# A nanobody against an OsmC family peroxiredoxin

The target is an OsmC family peroxiredoxin from an Acidobacteriota bacterium.

Target sequence: MDDEQGNSGAKPIELALLALGGCTGFDVITILRKMRQPVVGYDIELHAQQRSEPPRVFTHVTIKHKLSGRIKPEALEKAIHLSETRYCSVSAMIAKTAKIETTFEIIPETEAAGE

Starting nanobody, numbered sequentially along its chain: QVQLVESGGGLVQAGGSLRLSCAASGNSGIVLGAGWYRQTPGSQRELVATIEADGTDFAGNTNYVDSVKGRFTISGDNAKNTVYLQMSSLKPEDTAVYYCNLELFDFSDFRDYDYWGQGTQVTVSS

Predicted structure:
């Protein structure tokens, strides 16, 4: 459970990045399910750049929402927008010192299954 | 706060048509669906028609009470925040107060809410 390997995911600043992913990820999946979007899979890719001198706060963060299923792009855009502007507290905090850029990718699983 | 305003009711002769409208304002949630219900004095409110939404349009399943199938059509226009009931081949038994219902998901508290309009009278004379 706790990672004893000393990998970069255990450092405090990297936990802040993971918290961002968890926060917006929860919002997006919750909203998509309420919008009757059939999500088959969901991954979030996160990358951050930090200031070169202490304190090494985030300066640029990218978030990529990777979903599989028959999901309308408009519905996903609405879910992401609501998370970022209304509900995700971690995003709001980080945005005070960093530029956050958000993208998404939808992989239609039913098409991949050889329909 | 969400407010629903019905319009389009009135007096019409049997065999005639009416189009009811239900305009929503103050909506900041995710629309899950909408419906039309009707009520006569001394009776419980009866489902007339429902339509599912996916938060982006009214393109989901519809459902109708048997007595109106083929005569009434529910639809919605997400851009206008409006739900419609097109009523045709009206019968005196369709006389009632018609109520609009809107089901919303409020992400701020993760709860579903039902909102109702004030009702509009439809009277069908023979």
């Amino acid at each position: 459970m706790d990672d004893e390997q000393g990998n970069s995911g255990a450092k405090p600043i990297e936990l802040a990045l993971l918290a961002l992913g968890g926060c917006t990820g929860f919002d997006v999946i919750t909203i998509l399910r309420k919008m009757r979007q059939p999500v088959v899979g969901y991954d979030i890719e996160l990358h951050a750049q930090q200031r070169s001198e202490p304190p090494r706060v985030f300066t640029h963060v990218t978030i990529k929402h990777k979903l599989s299923g028959r999901i309308k792009p408009e519905a996903l855009e609405k879910a992401i927008h609501l998370s970022e502007t209304r509900y995700c507290s971690v995003s709001a905090m980080i945005a005070k010192t960093a530029k956050i850029e958000t993208t998404f990718e939808i992989i239609p699983e039913t098409e991949a299954a050889g329909e | 706060q969400v407010q629903l305003v019905e319009s389009g009711g009135g007096l019409v002769q049997a065999g005639g048509s009416l189009r009811l409208s239900c305009a929503a304002s103050g909506n900041s949630g995710i629309v899950l669906g909408a419906g039309w219900y009707r009520q006569t004095p001394g009776s419980q409110r009866e489902l007339v028609a429902t339509i599912e939404a996916d938060g982006t349009d009214f393109a989901g399943n519809t459902n109708y009470v048997d007595s109106v199938k083929g005569r009434f059509t529910i639809s919605g226009d997400n851009a206008k925040n409006t739900v419609y009931l097109q009523m045709s081949s009206l019968k005196p038994e369709d006389t009632a107060v018609y109520y609009c219902n809107l089901e919303l998901f409020d992400f701020s508290d993760f709860r579903d809410y039902d909102y109702w309009g004030q009702g509009t009278q439809v009277t069908v004379s023979s």

All structures and binding outcomes here are computed predictions, with no affinity measurements behind them.

## 1. Ile30Met and Leu32Ser

In the binder's CDR1, Ile30 rests against target Met35, while Leu32 contacts target Lys34 and forms a backbone hydrogen bond with Arg36. The mutant carrying Ile30Met and Leu32Ser is predicted to bind worse, so the starting design remains the incumbent. No reliable pose emerges to explain why, although serine plausibly offers too little nonpolar surface.

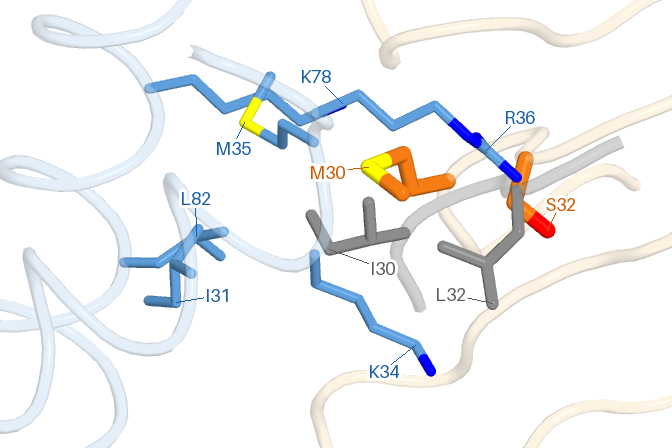
Ile30Met and Leu32Ser, with old side chains gray, new ones orange, and target residues including Lys34, Met35 and Arg36 blue. Throughout, dashed lines are the polar contacts of just the one model drawn; the text counts only contacts that most of the models share.

## 2. Glu52Asp and Gly55Arg

In CDR2, Glu52Asp shortens a side chain lying against target Arg36, and Gly55Arg enlarges a residue whose backbone hydrogen-bonds to target Lys78. The pair is expected to reduce affinity sharply. The pose is uncertain, but arginine may be unwelcome on this positively charged patch.

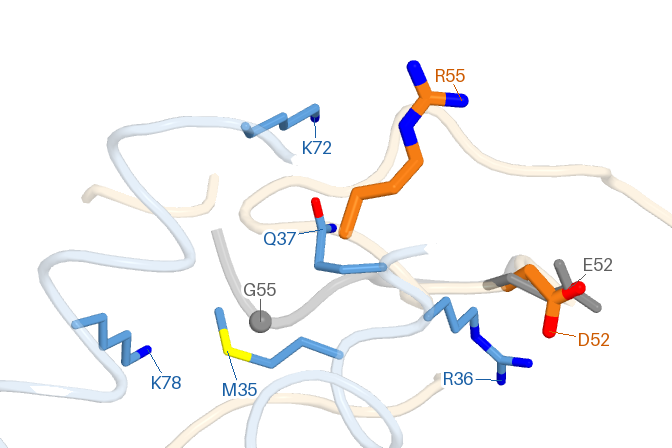
Glu52Asp and Gly55Arg, laid onto the earlier design's pose near target Arg36, Lys72 and Lys78.

## 3. Ala53Val and Thr56Ile

Ala53Val alters a CDR2 residue with a backbone hydrogen bond to target Arg36; Thr56Ile alters one touching the target helix at Glu74 and Ala75. This mutant is predicted to bind better and becomes the incumbent.

Val53 keeps the backbone bond, and Ile56 lies against target Glu74 and Lys78. Binder Ile30 gains contact with target Leu82, while binder Asp57 loses its salt bridge to Lys72. Branched nonpolar side chains may steady the loop and cover the hydrocarbon stems of charged residues, though neither swap can be credited alone.

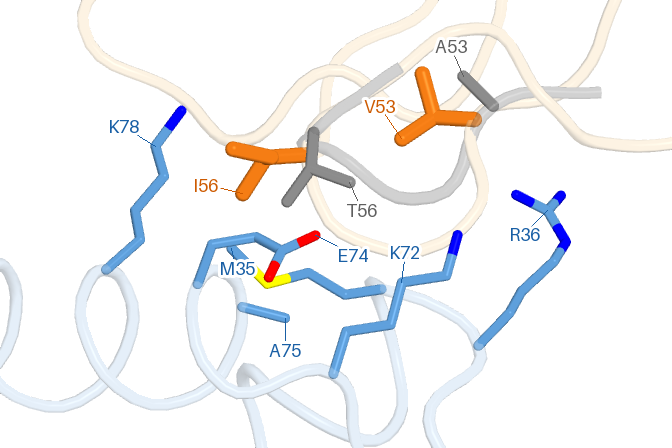
Ala53Val and Thr56Ile beside target Arg36, Glu74, Ala75 and Lys78.

## 4. Ser28Asp and Phe105Trp

Ser28Asp changes a CDR1 residue with no steady target contact, and Phe105Trp enlarges a CDR3 ring resting on target Thr30 and Lys34. Together they are expected to enhance affinity, and both carry forward.

Trp105 keeps those partners and adds target Ile31, while Asp28 only grazes target Leu82 and Arg86. The broader indole probably covers the helix more fully, but a negative charge near Arg86 could also contribute.

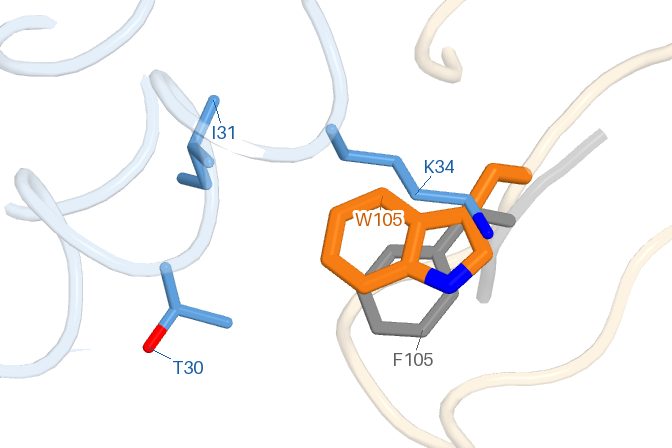
Phe105Trp with target Thr30, Ile31 and Lys34.

## 5. Phe107Leu

Phe107Leu replaces a CDR3 ring that contacts target Phe26, Asp27, Thr30, Ile31 and Tyr87. The swap is predicted to be helpful and joins the incumbent.

Leu107 gives up Phe26 but keeps the rest. Its binder neighbours now engage target Tyr87, Asp106 through a hydrogen bond and Ser108 through packing. A smaller, still hydrophobic side chain seems to let the loop settle against the tyrosine.

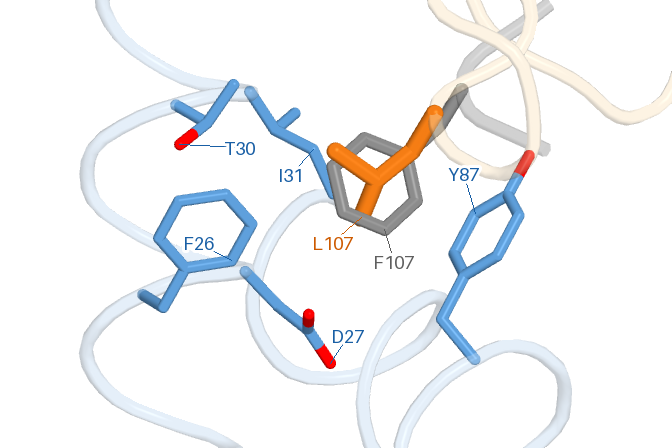
Phe107Leu among target Phe26, Asp27, Thr30, Ile31 and Tyr87.

## 6. Gly55Met and Asp57Gln

In the incumbent, Gly55 shares a backbone-to-backbone hydrogen bond with target Met35, and Asp57 brushes target Lys72. With Gly55Met and Asp57Gln, the nanobody is predicted to bind far worse.

Met55 makes only glancing contacts, and Gln57 has no steady partner. Binder Glu52 loses target Arg36, and binder Gly29 loses its backbone bond to Lys78. Such a close backbone approach may leave little room for a side chain at 55, consistent with the earlier arginine mutant.

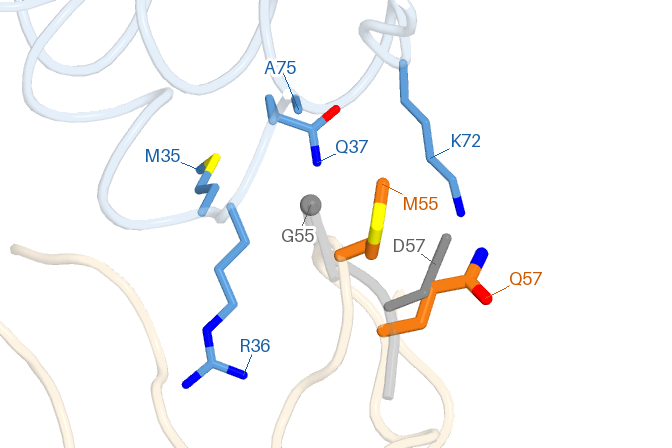
Gly55Met and Asp57Gln near target Met35, Arg36, Gln37 and Lys72.

## 7. Asp28Pro and Asp106Thr

Asp28Pro replaces a residue skimming target Lys78, Leu82 and Arg86, while Asp106Thr replaces a hydrogen-bond partner of target Tyr87. The combination is expected to reduce affinity.

Pro28 has no lasting contact. Thr106 still bonds to Tyr87, but binder Ser108 loses its packing there. Removing acidic groups near basic target residues may outweigh a new salt bridge from binder Asp54 to target Arg70.

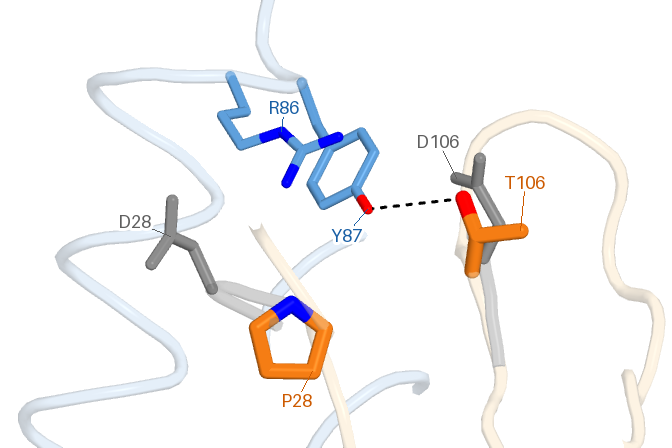
Asp28Pro and Asp106Thr with target Arg86 and Tyr87.

## 8. Glu52Tyr and Trp105Asp

Glu52Tyr changes a residue now salt-bridged to target Arg36, and Trp105Asp changes the ring covering target Thr30, Ile31 and Lys34. The swaps are predicted to be very harmful together.

Tyr52 touches Arg36 without pairing charges. Asp105 forms a salt bridge with Lys34 and hydrogen bonds with target Tyr87, but binder Gly29 and Val53 lose their backbone bonds. The new polar contacts apparently cannot replace the lost ion pair and aromatic surface.

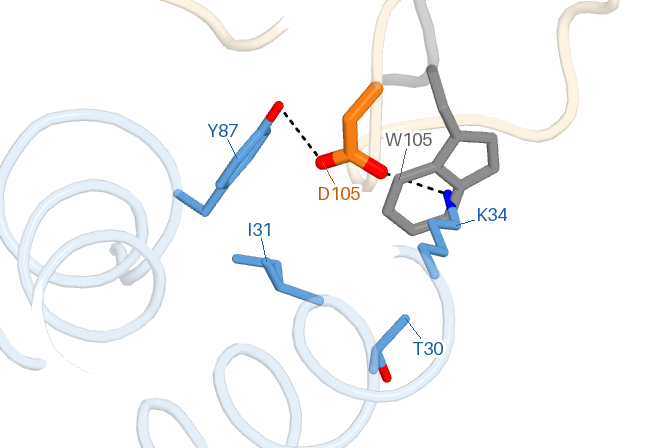
Trp105Asp beside target Thr30, Ile31, Lys34 and Tyr87.

## 9. Val53Asn

Val53Asn puts an amide on a CDR2 residue that holds target Arg36 through its backbone. This single swap is expected to reduce affinity greatly.

That bond survives, yet binder Asp54 loses hydrogen bonds to target Gln37 and Lys72, and binder Gly29 loses its bond to Lys78. Valine probably helps shape the loop so that neighbouring residues meet their partners.

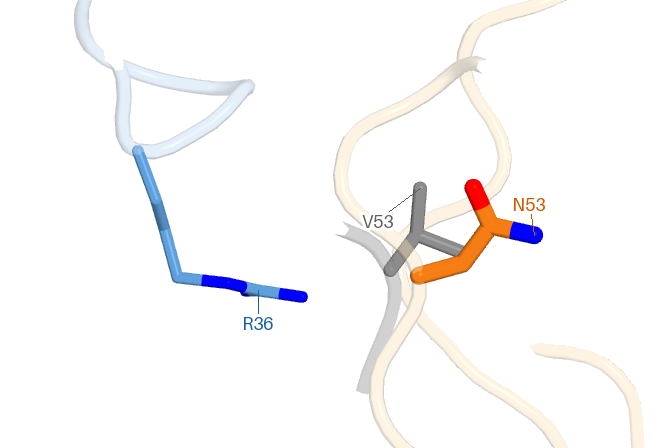
Val53Asn next to target Arg36.

## 10. Gly29Ala and Asp54Glu

Binder Gly29 has a backbone bond to target Lys78, while Asp54 hydrogen-bonds to target Gln37 and holds Lys72 by both backbone bond and salt bridge. Gly29Ala and Asp54Glu each add one carbon. The mutant is predicted to bind worse.

Ala29 merely brushes target Lys78 and Arg86, and Glu54 leans on target Arg36 instead. Binder Asp106 gains a salt bridge to Arg86, but the lost bonds suggest that geometry matters even when charge is conserved.

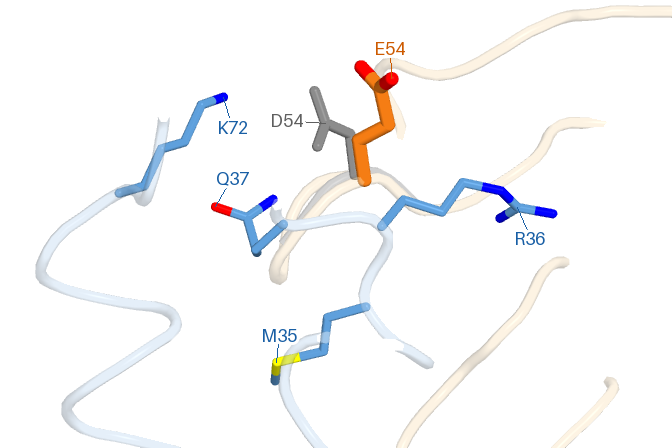
Asp54Glu among target Met35, Arg36, Gln37 and Lys72.

## 11. Gly29Pro and Glu52Lys

Gly29Pro stiffens the backbone that bonds to target Lys78, and Glu52Lys reverses the charge paired with target Arg36. This pairing is predicted to be harmful.

Pro29 keeps the bond, and binder Asp57 regains its salt bridge to target Lys72. Lys52, however, places a positive charge against Arg36, making repulsion a likely cause.

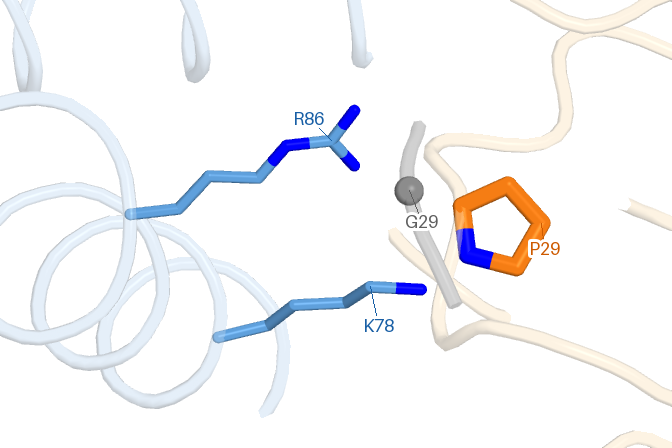
Gly29Pro near target Lys78 and Arg86.

## 12. Glu52Val and Asp106Trp

Glu52Val and Asp106Trp put hydrophobic side chains in place of the acids that bond to target Arg36 and Tyr87, respectively. Reduced affinity is expected.

Val52 touches Arg36 without a salt bridge, and Trp106 scarcely reaches Tyr87. Binder Ser108 and Gly29 lose their holds on target Tyr87 and Lys78. Nonpolar bulk seems a poor substitute for these polar interactions.

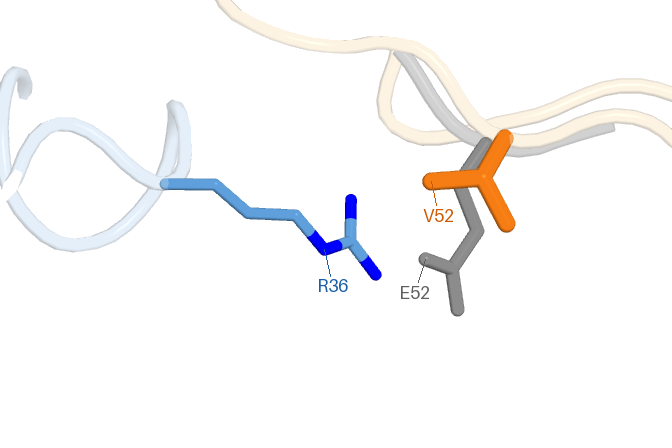
Glu52Val beside target Arg36.

## 13. Gly29Ala and Ile56Leu

Gly29Ala again alters the backbone partner of target Lys78, while Ile56Leu moves the branch of a side chain lying on target Glu74 and Lys78. The result is predicted to bind worse than the incumbent.

Leu56 keeps both contacts and adds target Met35, but Ala29 loses the hydrogen bond. That loss is the more visible explanation, although alanine is not tested alone.

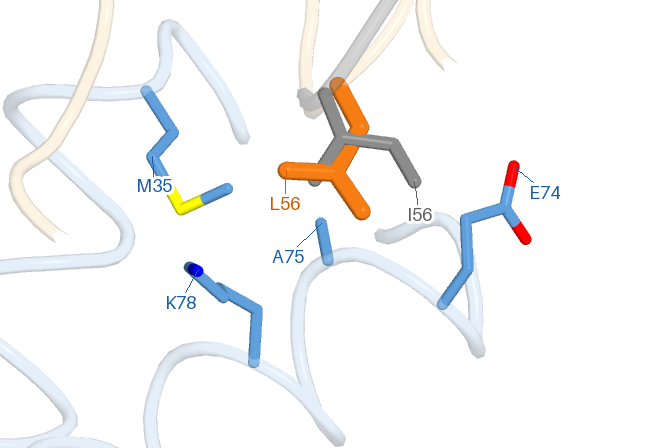
Ile56Leu with target Met35, Glu74, Ala75 and Lys78.

## 14. Ile30His

Ile30His places a polar ring where CDR1 meets target Ile31 and Leu82. The swap is predicted to be strongly harmful.

His30 rests on target Met35 instead, and binder Gly29 loses its bond to target Lys78. Isoleucine probably anchors the loop on an aliphatic patch that suits histidine poorly.

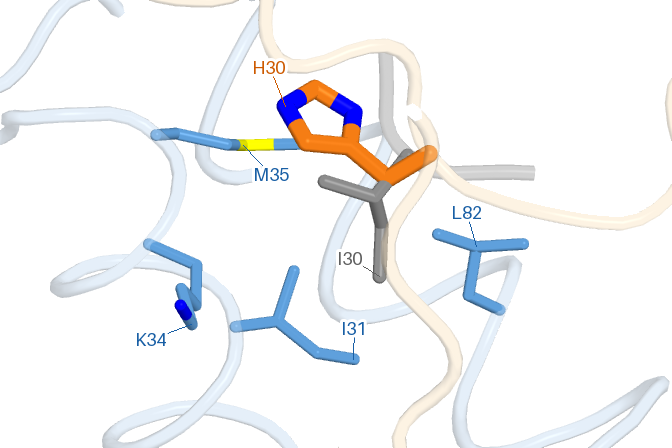
Ile30His among target Ile31, Lys34, Met35 and Leu82.

## 15. Asp54Glu and Leu107His

Asp54Glu lengthens the partner of target Gln37 and Lys72; Leu107His replaces the side chain touching target Asp27, Thr30, Ile31 and Tyr87. Together they are expected to reduce affinity.

Glu54 retains only faint contacts. His107 keeps leucine's partners, adds target Phe26 and hydrogen-bonds to Asp27, yet binder Asp106 and Ser108 lose their interactions with Tyr87. As with phenylalanine, a ring here may keep the loop from settling.

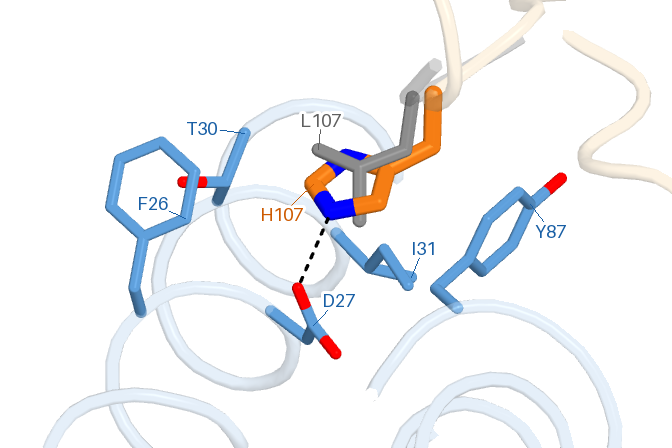
Leu107His beside target Phe26, Asp27, Thr30, Ile31 and Tyr87.

## 16. Gly29Ala and Leu107Arg

Gly29Ala, at the backbone bond to target Lys78, now accompanies Leu107Arg, at the contact with target Asp27, Thr30, Ile31 and Tyr87. Worse binding is predicted.

Ala29 only grazes Lys78. Arg107 forms a salt bridge with Asp27 but leaves Thr30 and Ile31, and binder Asp106 and Ser108 again lose Tyr87. The new ion pair probably does not repay these losses.

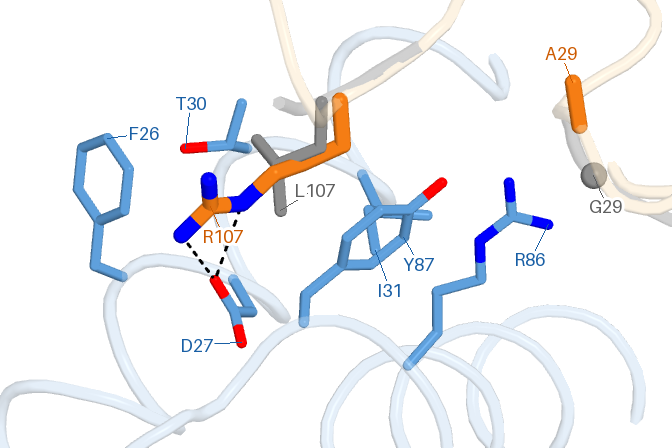
Gly29Ala and Leu107Arg with target residues including Phe26, Asp27, Arg86 and Tyr87.

## What the target wants from a binder

The best design is mutant 5, which carries Ser28Asp, Ala53Val, Thr56Ile, Phe105Trp and Phe107Leu. It is predicted to bind far better than the starting nanobody, through a confidently modelled interface.

Final sequence: QVQLVESGGGLVQAGGSLRLSCAASGNDGIVLGAGWYRQTPGSQRELVATIEVDGIDFAGNTNYVDSVKGRFTISGDNAKNTVYLQMSSLKPEDTAVYYCNLELWDLSDFRDYDYWGQGTQVTVSS

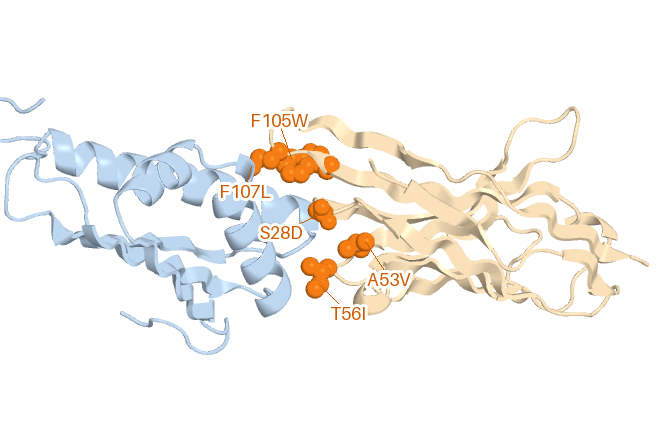
The final complex, with the target pale blue, the binder pale orange, and side chains that differ from the start as orange spheres.

The predictions favor hydrophobic binder side chains on the target's helices: Ile30 against Ile31 and Leu82, Ile56 against Glu74 and Lys78, Trp105 across Thr30, Ile31 and Lys34, and Leu107 where it lets binder Asp106 and Ser108 reach target Tyr87. Binder Leu32 and Phe110 add packing on target Lys34 and Phe26.

At the target's basic loops, they favor acids of specific length: binder Glu52 for Arg36, and Asp54 for Gln37 and Lys72. Binder Gly29, Val53 and Gly55 supply backbone hydrogen bonds.

The clearest things to avoid are histidine at binder position 30 and asparagine at 53. Paired swaps also argue, less directly, against bulk at 29 or 55, replacing the acids at 52, 54 or 106, and trading hydrophobic packing at 105 or 107 for a new polar bond.